The starting design was an 89-residue minibinder set against a Ger(x)C family spore germination C-terminal domain-containing protein from Bacillaceae.

Target sequence: MNTSAVFKGTKFKAVLNRDETRLLNELLNPKKTTLINVGKGKNQFYISAGNTKTDMKIVVPKNKKPYVDVHIKVKGFIEESKKSLYQDRELKEYEKKASIIMSSRTKKFLERLQELNVDPLGLELNYQAKYGVTKKVIDKWEEIYPKLELRVKSEVILKGTCTIY

Starting binder: MELEEIVEALLSALKKKNGAKKRGSETIEVDGIKVYIFTTRYNVVIVLQMPEDIAEKLKEEELVELAEKIIEAFQKERDELELEDEKEE

Here is the predicted structure of the unmutated complex.
């Protein structure tokens, strides 16, 4: 378990808690195998994700509010379930629940980063790769980022259960 | 592990990567402590992550001091990377 300290230059901006650090790591290293916690309490379950992909696209429309499309795709198994077999309908319900929770979690985290005016995911690099590196383009990022609309969608695909006895 | 030993290990790892990108991302890891560096023309963002067992031995104030000491020790190379700090202040 890790704690993260975030700096903008030499200026300290934030300490990320345990859950935020885990989410940051998942967003920065999407191809690593990981366990994704879904829900709380007795309804909590884990997804053993062996194939996670995250795509973040910055869009600055000519006469509209800038936004980022965040697409998170997770393929994995339900880990440590009390059931050994799931029907397809049951798996789809877990997929839907996980997608909603992951989207909400990610959006809340990104909102906090905007409020702190810090970009530990390096979204500015994505922006510059798309729109260029002239001084005008680069300077505009400081106006864009705090007001950037966050469009987060998660797609979870569950292939069954992975029970470890 | 002592704070000064951690700082020296991270700086040594950073120097071994000599050719740090003028723009882009870089990750350095020593003994489970990770440093993510995102550099643009006018911005440098640094994320310092450490294992909970190290973080638990430090108070929150000491954790911030550790991070600040790492940044300060990185100071010489940061003069080339600190365009954003001057704009933010």
């Amino acid at each position: 378990m890790n704690t993260s300290a975030v700096f903008k230059g030499t200026k300290f901006k934030a300490v990320l808690n345990r859950d935020e650090t885990r989410l940051l790591n998942e967003l920065l290293n999407p191809k690593k195998t990981t366990l994704i916690n879904v829900g709380k309490g007795k309804n909590q379950f884990y997804i053993s994700a062996g194939n996670t992909k995250t795509d973040m696209k910055i869009v600055v429309p000519k006469n509209k509010k800038p936004y980022v499309d965040v697409h998170i795709k997770v393929k994995g198994f339900i880990e440590e379930s009390k059931k050994s077999l799931y029907q397809d309908r049951e798996l789809k319900e877990y997929e839907k629940k996980a997608s909603i929770i992951m989207s909400s979690r990610t959006k809340k985290f990104l909102e906090r980063l905007q409020e702190l005016n810090v970009d530990p995911l390096g979204l500015e690099l994505n922006y510059q790769a798309k729109y260029g590196v002239t001084k005008k383009v680069i300077d505009k990022w400081e106006e864009i980022y705090p007001k950037l609309e966050l469009r987060v969608k998660s797609e979870v695909i569950l292939k069954g259960t992975c029970t470890i006895y | 592990m002592e704070l000064e030993e951690i700082v020296e290990a991270l700086l040594s790892a950073l120097k071994k990567k000599n050719g740090a990108k003028k723009r882009g991302s870089e990750t350095i890891e020593v003994d489970g402590i990770k440093v993510y560096i995102f550099t643009t023309r006018y911005n440098v963002v640094i994320v310092l992550q450490m294992p909970e067992d190290i973080a638990e031995k430090l108070k929150e104030e000491e954790l911030v001091e550790l991070a600040e000491k790492i940044i300060e020790a990185f100071q010489k190379e940061r003069d080339e990377l600190e365009l954003e700090d001057e704009k933010e202040e």

The binder's third strand paired with a target strand, with Val44, Ile46, Leu48 and Met50 making backbone hydrogen bonds to target Gly9, Phe7, Ala5 and Thr3. Its second strand laid Phe38 and Thr40 on the target surface around Leu125, and its third helix covered target Phe7. All structures and binding changes here were computed, and none was measured.

## Variant 1: positions 47, 52 and 85

Swapping Val47 to Phe, Glu52 to Gln and Asp85 to Gly lowered predicted affinity, and the variant could not be placed reliably on the target. Val47 had sat against target Val6 and Pro120, where a phenyl ring may be too bulky, but without a dependable structure that remains a guess.

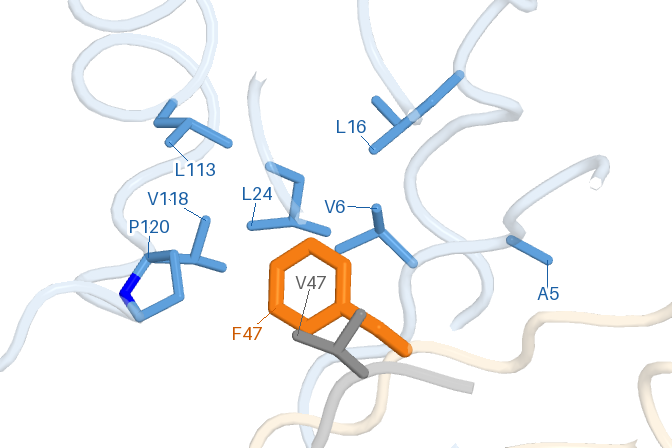
Val47 to Phe near target Val6, Leu24 and Pro120, with the old side chain gray, the new one orange and target residues blue. These views use one predicted model apiece and draw its polar contacts as dashes; the text follows the consensus of the predictions, so the two can differ.

## Variant 2: positions 49 and 67

With Gln49 to Glu and Ala67 to Gly, predicted affinity rose, making this the parent for subsequent swaps. On the third strand, Glu49 kept the hydrogen bond to target Asn25, traded target Ser4 for Asn2 as a bonding partner and reached target Thr21. In the helix, Gly67 largely let go of target Phe7 while binder Leu63 met target Ala5, perhaps reflecting a small resettling.

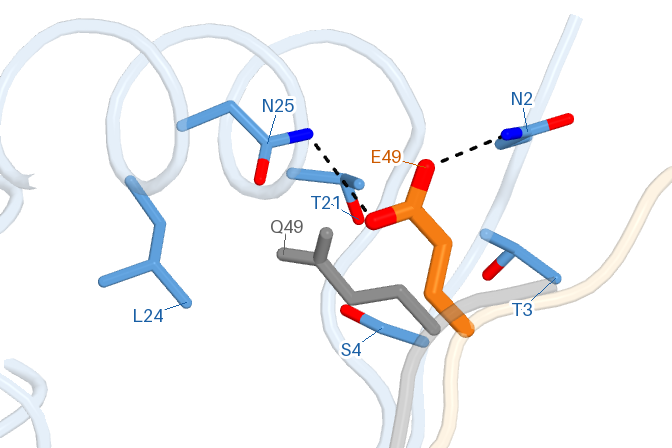
Gln49 to Glu among target Asn2, Ser4, Thr21 and Asn25.

## Variant 3: positions 27 and 45

Thr27 to Ala and Val45 to Tyr brought predicted affinity down. Position 27 made no lasting contact either way. On the pairing strand, Tyr45 kept target Val118 and reached Lys8 and Asp119, but gave up Pro120, while binder Val47 lost target Val6. The larger ring may have disturbed the neighboring packing.

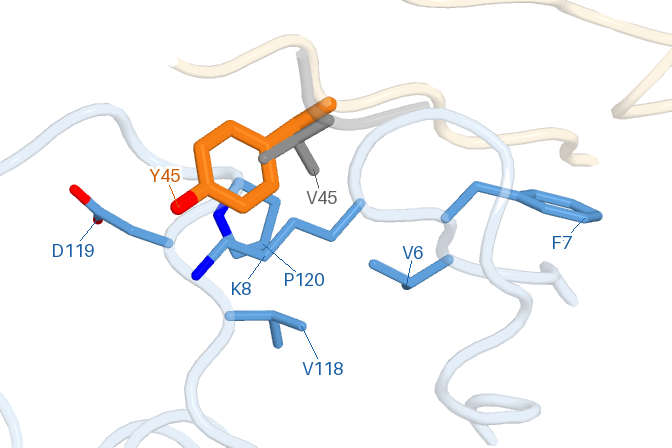
Val45 to Tyr beside target Lys8, Val118, Asp119 and Pro120.

## Variant 4: positions 46, 49 and 52

After Ile46 to Asp, Glu49 to Gln and Glu52 to Ile, predicted affinity fell. Asp46 retained its backbone bond to target Phe7, although aspartate generally suits strands poorly. Gln49 lost target Asn2 and Thr21. In the second helix, Ile52 gave up a salt bridge to target Arg18 and a backbone bond to Met1. Any of these could have contributed.

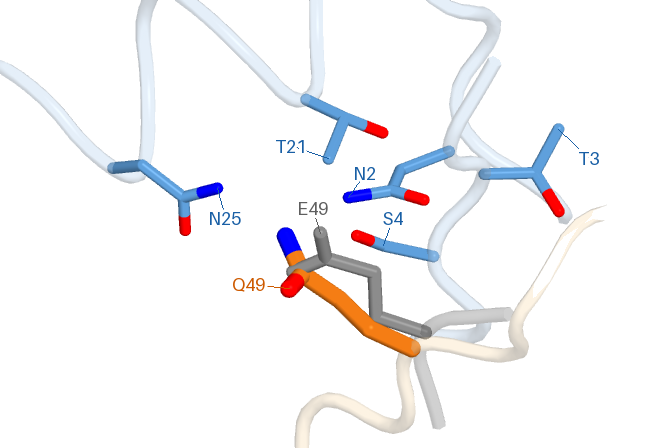
Glu49 to Gln near target Asn2, Ser4 and Asn25.

## Variant 5: positions 40, 41 and 68

Thr40 to Met, Arg41 to Pro and Glu68 to Arg raised predicted affinity and were carried forward. Met40 gave up threonine's hydrogen bond to target Glu124 but extended its packing from Glu124 and Leu125 to Gln128. In the loop, Pro41 met target Val133, where arginine had found no stable partner. Arg68 only grazed the target, so the added packing seems the likelier explanation.

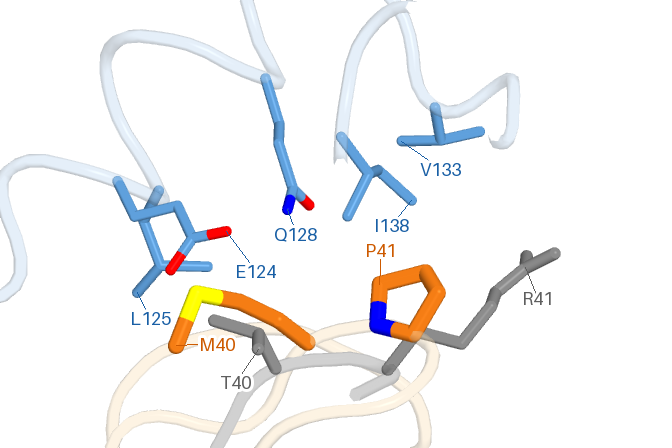
Thr40 to Met and Arg41 to Pro with target Glu124, Leu125, Gln128 and Val133.

## Variant 6: positions 25 and 45

Combining Ser25 to Lys with Val45 to Tyr made predicted affinity fall sharply. Lys25, on the first strand, lost serine's faint contact with target Leu125. Tyr45 engaged target Lys8, Val118 and Asp119, but binder Phe38 left target Leu121 and Gly122, and Met40 left target Gln128. Other contacts formed, so the size of the drop is hard to explain.

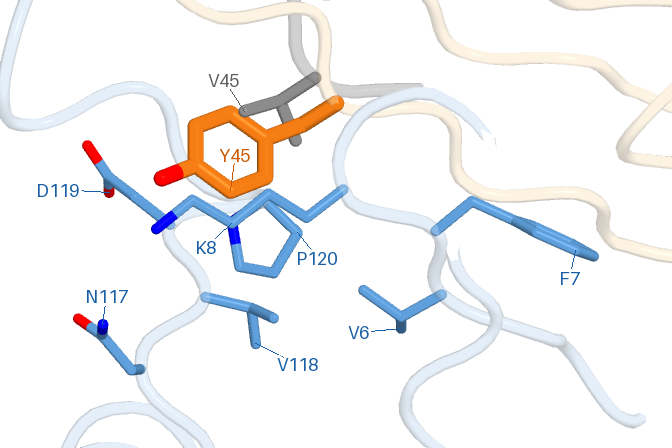
Val45 to Tyr near target Lys8 and Asn117 through Pro120.

## Variant 7: positions 38 and 49

Phe38 to Tyr and Glu49 to Pro caused a large fall in predicted affinity, leaving no trustworthy bound arrangement. Proline cannot reproduce glutamate's hydrogen bonds to target Asn2 and Asn25, and it may have distorted the pairing strand. Tyrosine also added a hydroxyl where Phe38 had occupied a largely nonpolar target patch. Either could have been costly.

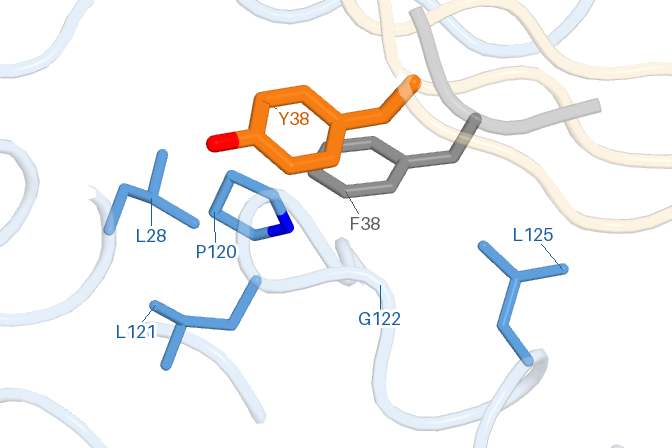
Phe38 to Tyr, with the variant superimposed on the parent's pose, near target Leu28, Pro120 and Leu125.

## Variant 8: positions 39, 40 and 71

The swaps were Thr39 to Gln, Met40 to Thr and Ile71 to Leu, and predicted affinity fell. Position 39 still only brushed target Leu125. The shorter Thr40 lost target Glu124 and Gln128, while Leu71, in the third helix, kept target Gly9 and Thr10 but lost Phe7. Thinner packing at either site may account for the result.

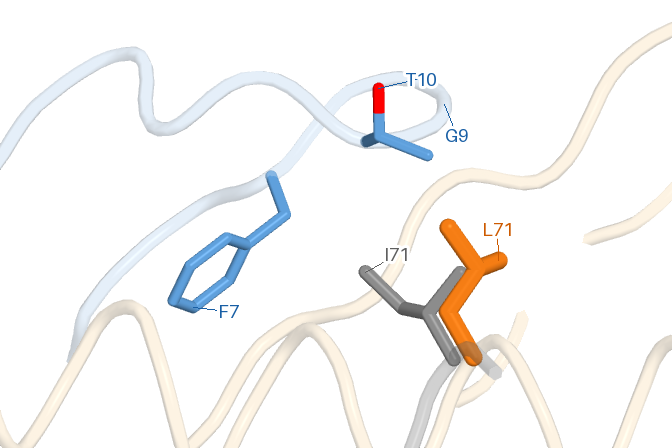
Ile71 to Leu beside target Phe7, Gly9 and Thr10.

## Variant 9: positions 25, 49 and 71

Ser25 to Leu, Glu49 to Thr and Ile71 to Ser lifted predicted affinity and gave a new parent. Leu25 stayed peripheral. Thr49 lost glutamate's hydrogen bonds but still lay against target Ser4 and Thr21, and Ser71 kept only target Phe7. Binder Glu52 moved from target Met1 to Arg18 and a salt bridge with Arg22. That bridge, or threonine's preference for strands, may have outweighed the losses.

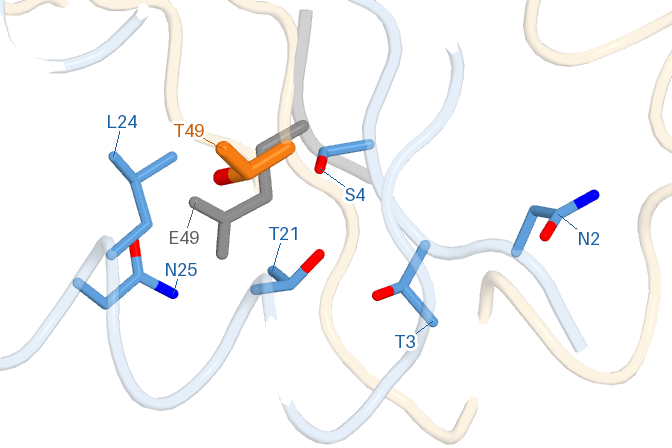
Glu49 to Thr among target Asn2, Ser4, Thr21 and Asn25.

## Variant 10: positions 56 and 64

Changing Glu56 to Leu and Val64 to Leu reduced predicted affinity. Leu56 lost a light touch on target Met1, and Leu64 rested on target Phe12 just as valine had. Nearby, binder Ala55 left target Thr3 and Glu60 lost its hydrogen bond to target Asn2, suggesting that these helices shifted unfavorably.

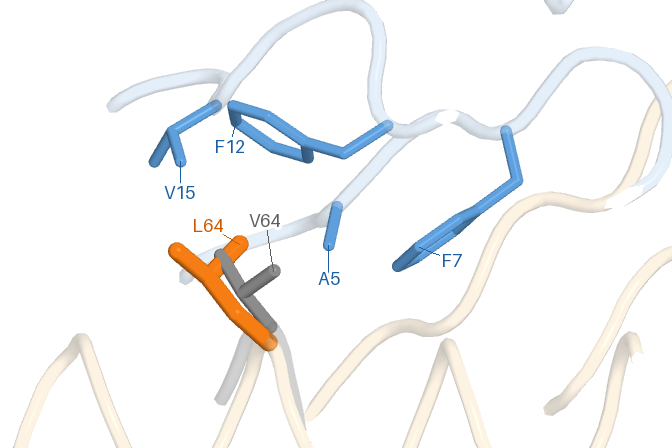
Val64 to Leu near target Phe7, Phe12 and Val15.

## Variant 11: positions 42 and 45

When Tyr42 to Arg accompanied Val45 to Tyr, predicted affinity rose, and both were kept. In the loop, Arg42 held on to target Ile138 and added a salt bridge to Asp139. Tyr45 replaced valine's glancing contacts with packing against target Lys8, Val118, Asp119 and, this time, Pro120. Since Tyr45 had appeared in losing variants, the gain may reflect Arg42 or a better fit for the ring in this parent.

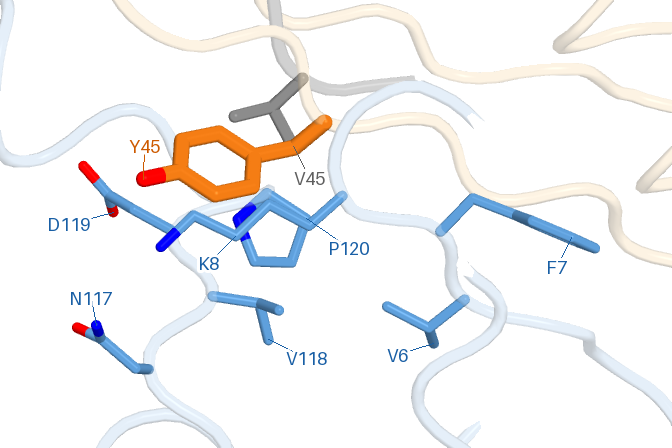
Val45 to Tyr with target Lys8, Val118, Asp119 and Pro120.

## Variant 12: positions 24 and 71

Gly24 to Asn and Ser71 to Leu sent predicted affinity steeply down. Asn24 leaned more firmly on target Leu125, while Leu71 exchanged target Phe7 for Gly9 and Thr10. Binder Met40 lost target Gln128. Removing a flexible loop glycine or enlarging the helix residue could have introduced strain, but the contacts did not settle it.

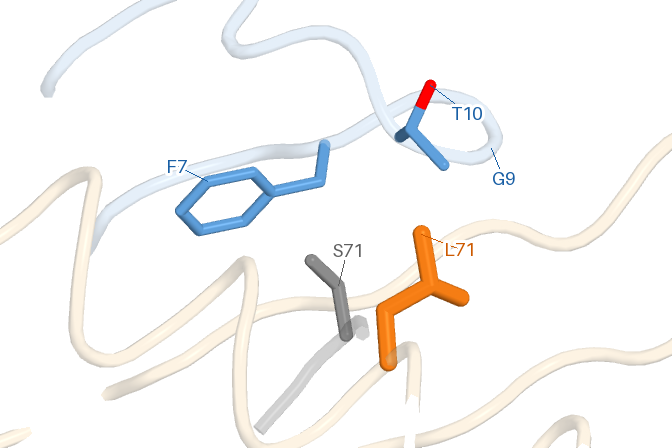
Ser71 to Leu beside target Phe7, Gly9 and Thr10.

## Variant 13: positions 15, 25 and 55

With Lys15 to Glu, Leu25 to Lys and Ala55 to Gln, predicted affinity fell. Position 15 stayed off the interface. Lys25 gained a hydrogen bond to the backbone of target Leu121, and Gln55 spread from target Thr3 onto Met1 and Asn2. These gains do not explain the fall, though binder Glu52 did lose its packing against target Arg18.

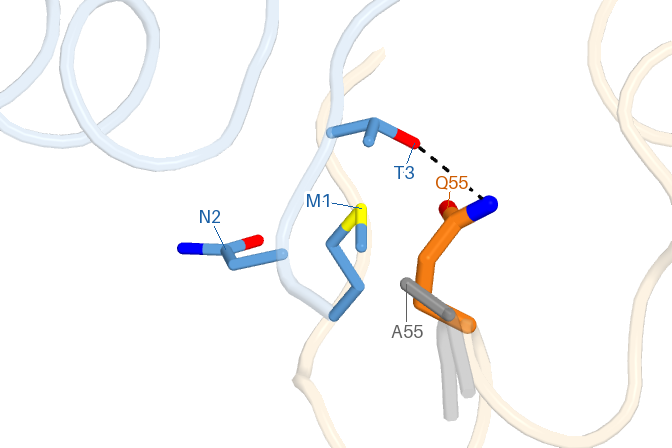
Ala55 to Gln near target Met1, Asn2 and Thr3.

## Variant 14: positions 70 and 71

Ile70 to Val together with Ser71 to Leu lowered predicted affinity greatly. Position 70 had no persistent target contact, though trimming it could have loosened the binder's own packing. Leu71 kept target Phe7 and added Gly9 and Thr10, yet binder Glu52 lost target Arg18 and Arg22. Leucine may have changed how the binder was seated.

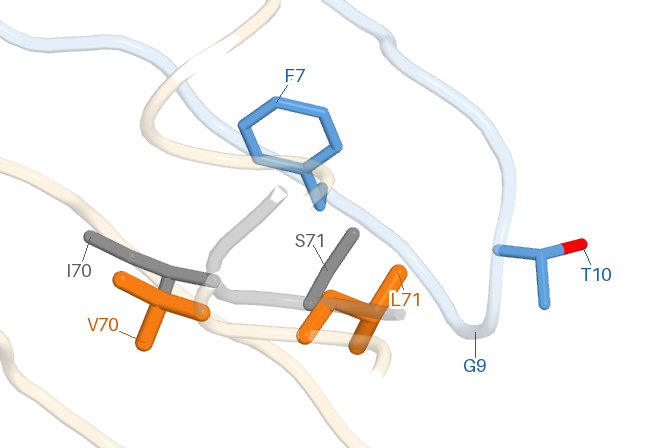
Ser71 to Leu and Ile70 to Val with target Phe7, Gly9 and Thr10.

## Variant 15: positions 32, 49 and 75

Gly32 to Glu, Thr49 to Glu and Gln75 to Leu produced a fall in predicted affinity. Loop position 32 remained clear of the target, and Leu75 moved from target Thr10 to Gly9. Glu49 restored hydrogen bonds to target Asn2 and Asn25, but binder Tyr36 lost its bond to target Asn29 and Glu52 its bridge to target Arg22, possibly a poor trade.

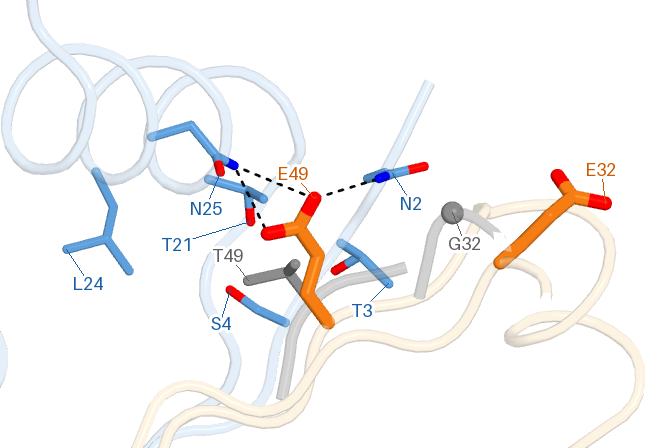
Thr49 to Glu and Gly32 to Glu, with target Asn2, Ser4, Thr21 and Asn25.

## The resulting design and its interface

Variant 11 was the best overall, with predicted affinity far above that of the start. It carried Leu25, Met40, Pro41, Arg42, Tyr45, Thr49, Gly67, Arg68 and Ser71.

Final binder: MELEEIVEALLSALKKKNGAKKRGLETIEVDGIKVYIFTMPRNVYIVLTMPEDIAEKLKEEELVELGRKISEAFQKERDELELEDEKEE

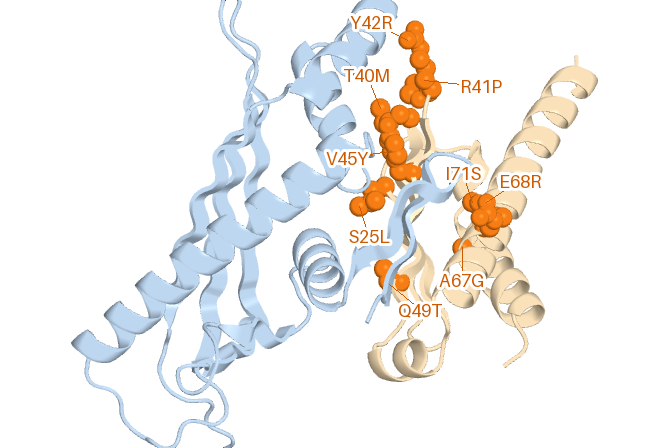
The final complex, with the target pale blue, the binder pale orange and side chains that differ from the start as orange spheres.

No swap was tested alone, so preferences at single positions are inferences. The predictions favored an intact pairing strand from binder positions 44 to 50, with compact Val47 and Thr49. Beside it, they favored aromatic Tyr36 and Phe38 and a long, nonpolar Met40 across the target surface around Leu28 and Leu125. At the edges they favored complementary charges, with Arg42 facing target Asp139 and Glu52 facing target Arg22. Tyr45 was part of an improvement only alongside Arg42.

The predictions went against variants with Asp46, Phe47 or Pro49 in the binder's pairing strand, and repeatedly against those with Lys25 or Leu71, even when those side chains added contacts. Over target Phe7, the favored design kept binder positions 67 and 71 small.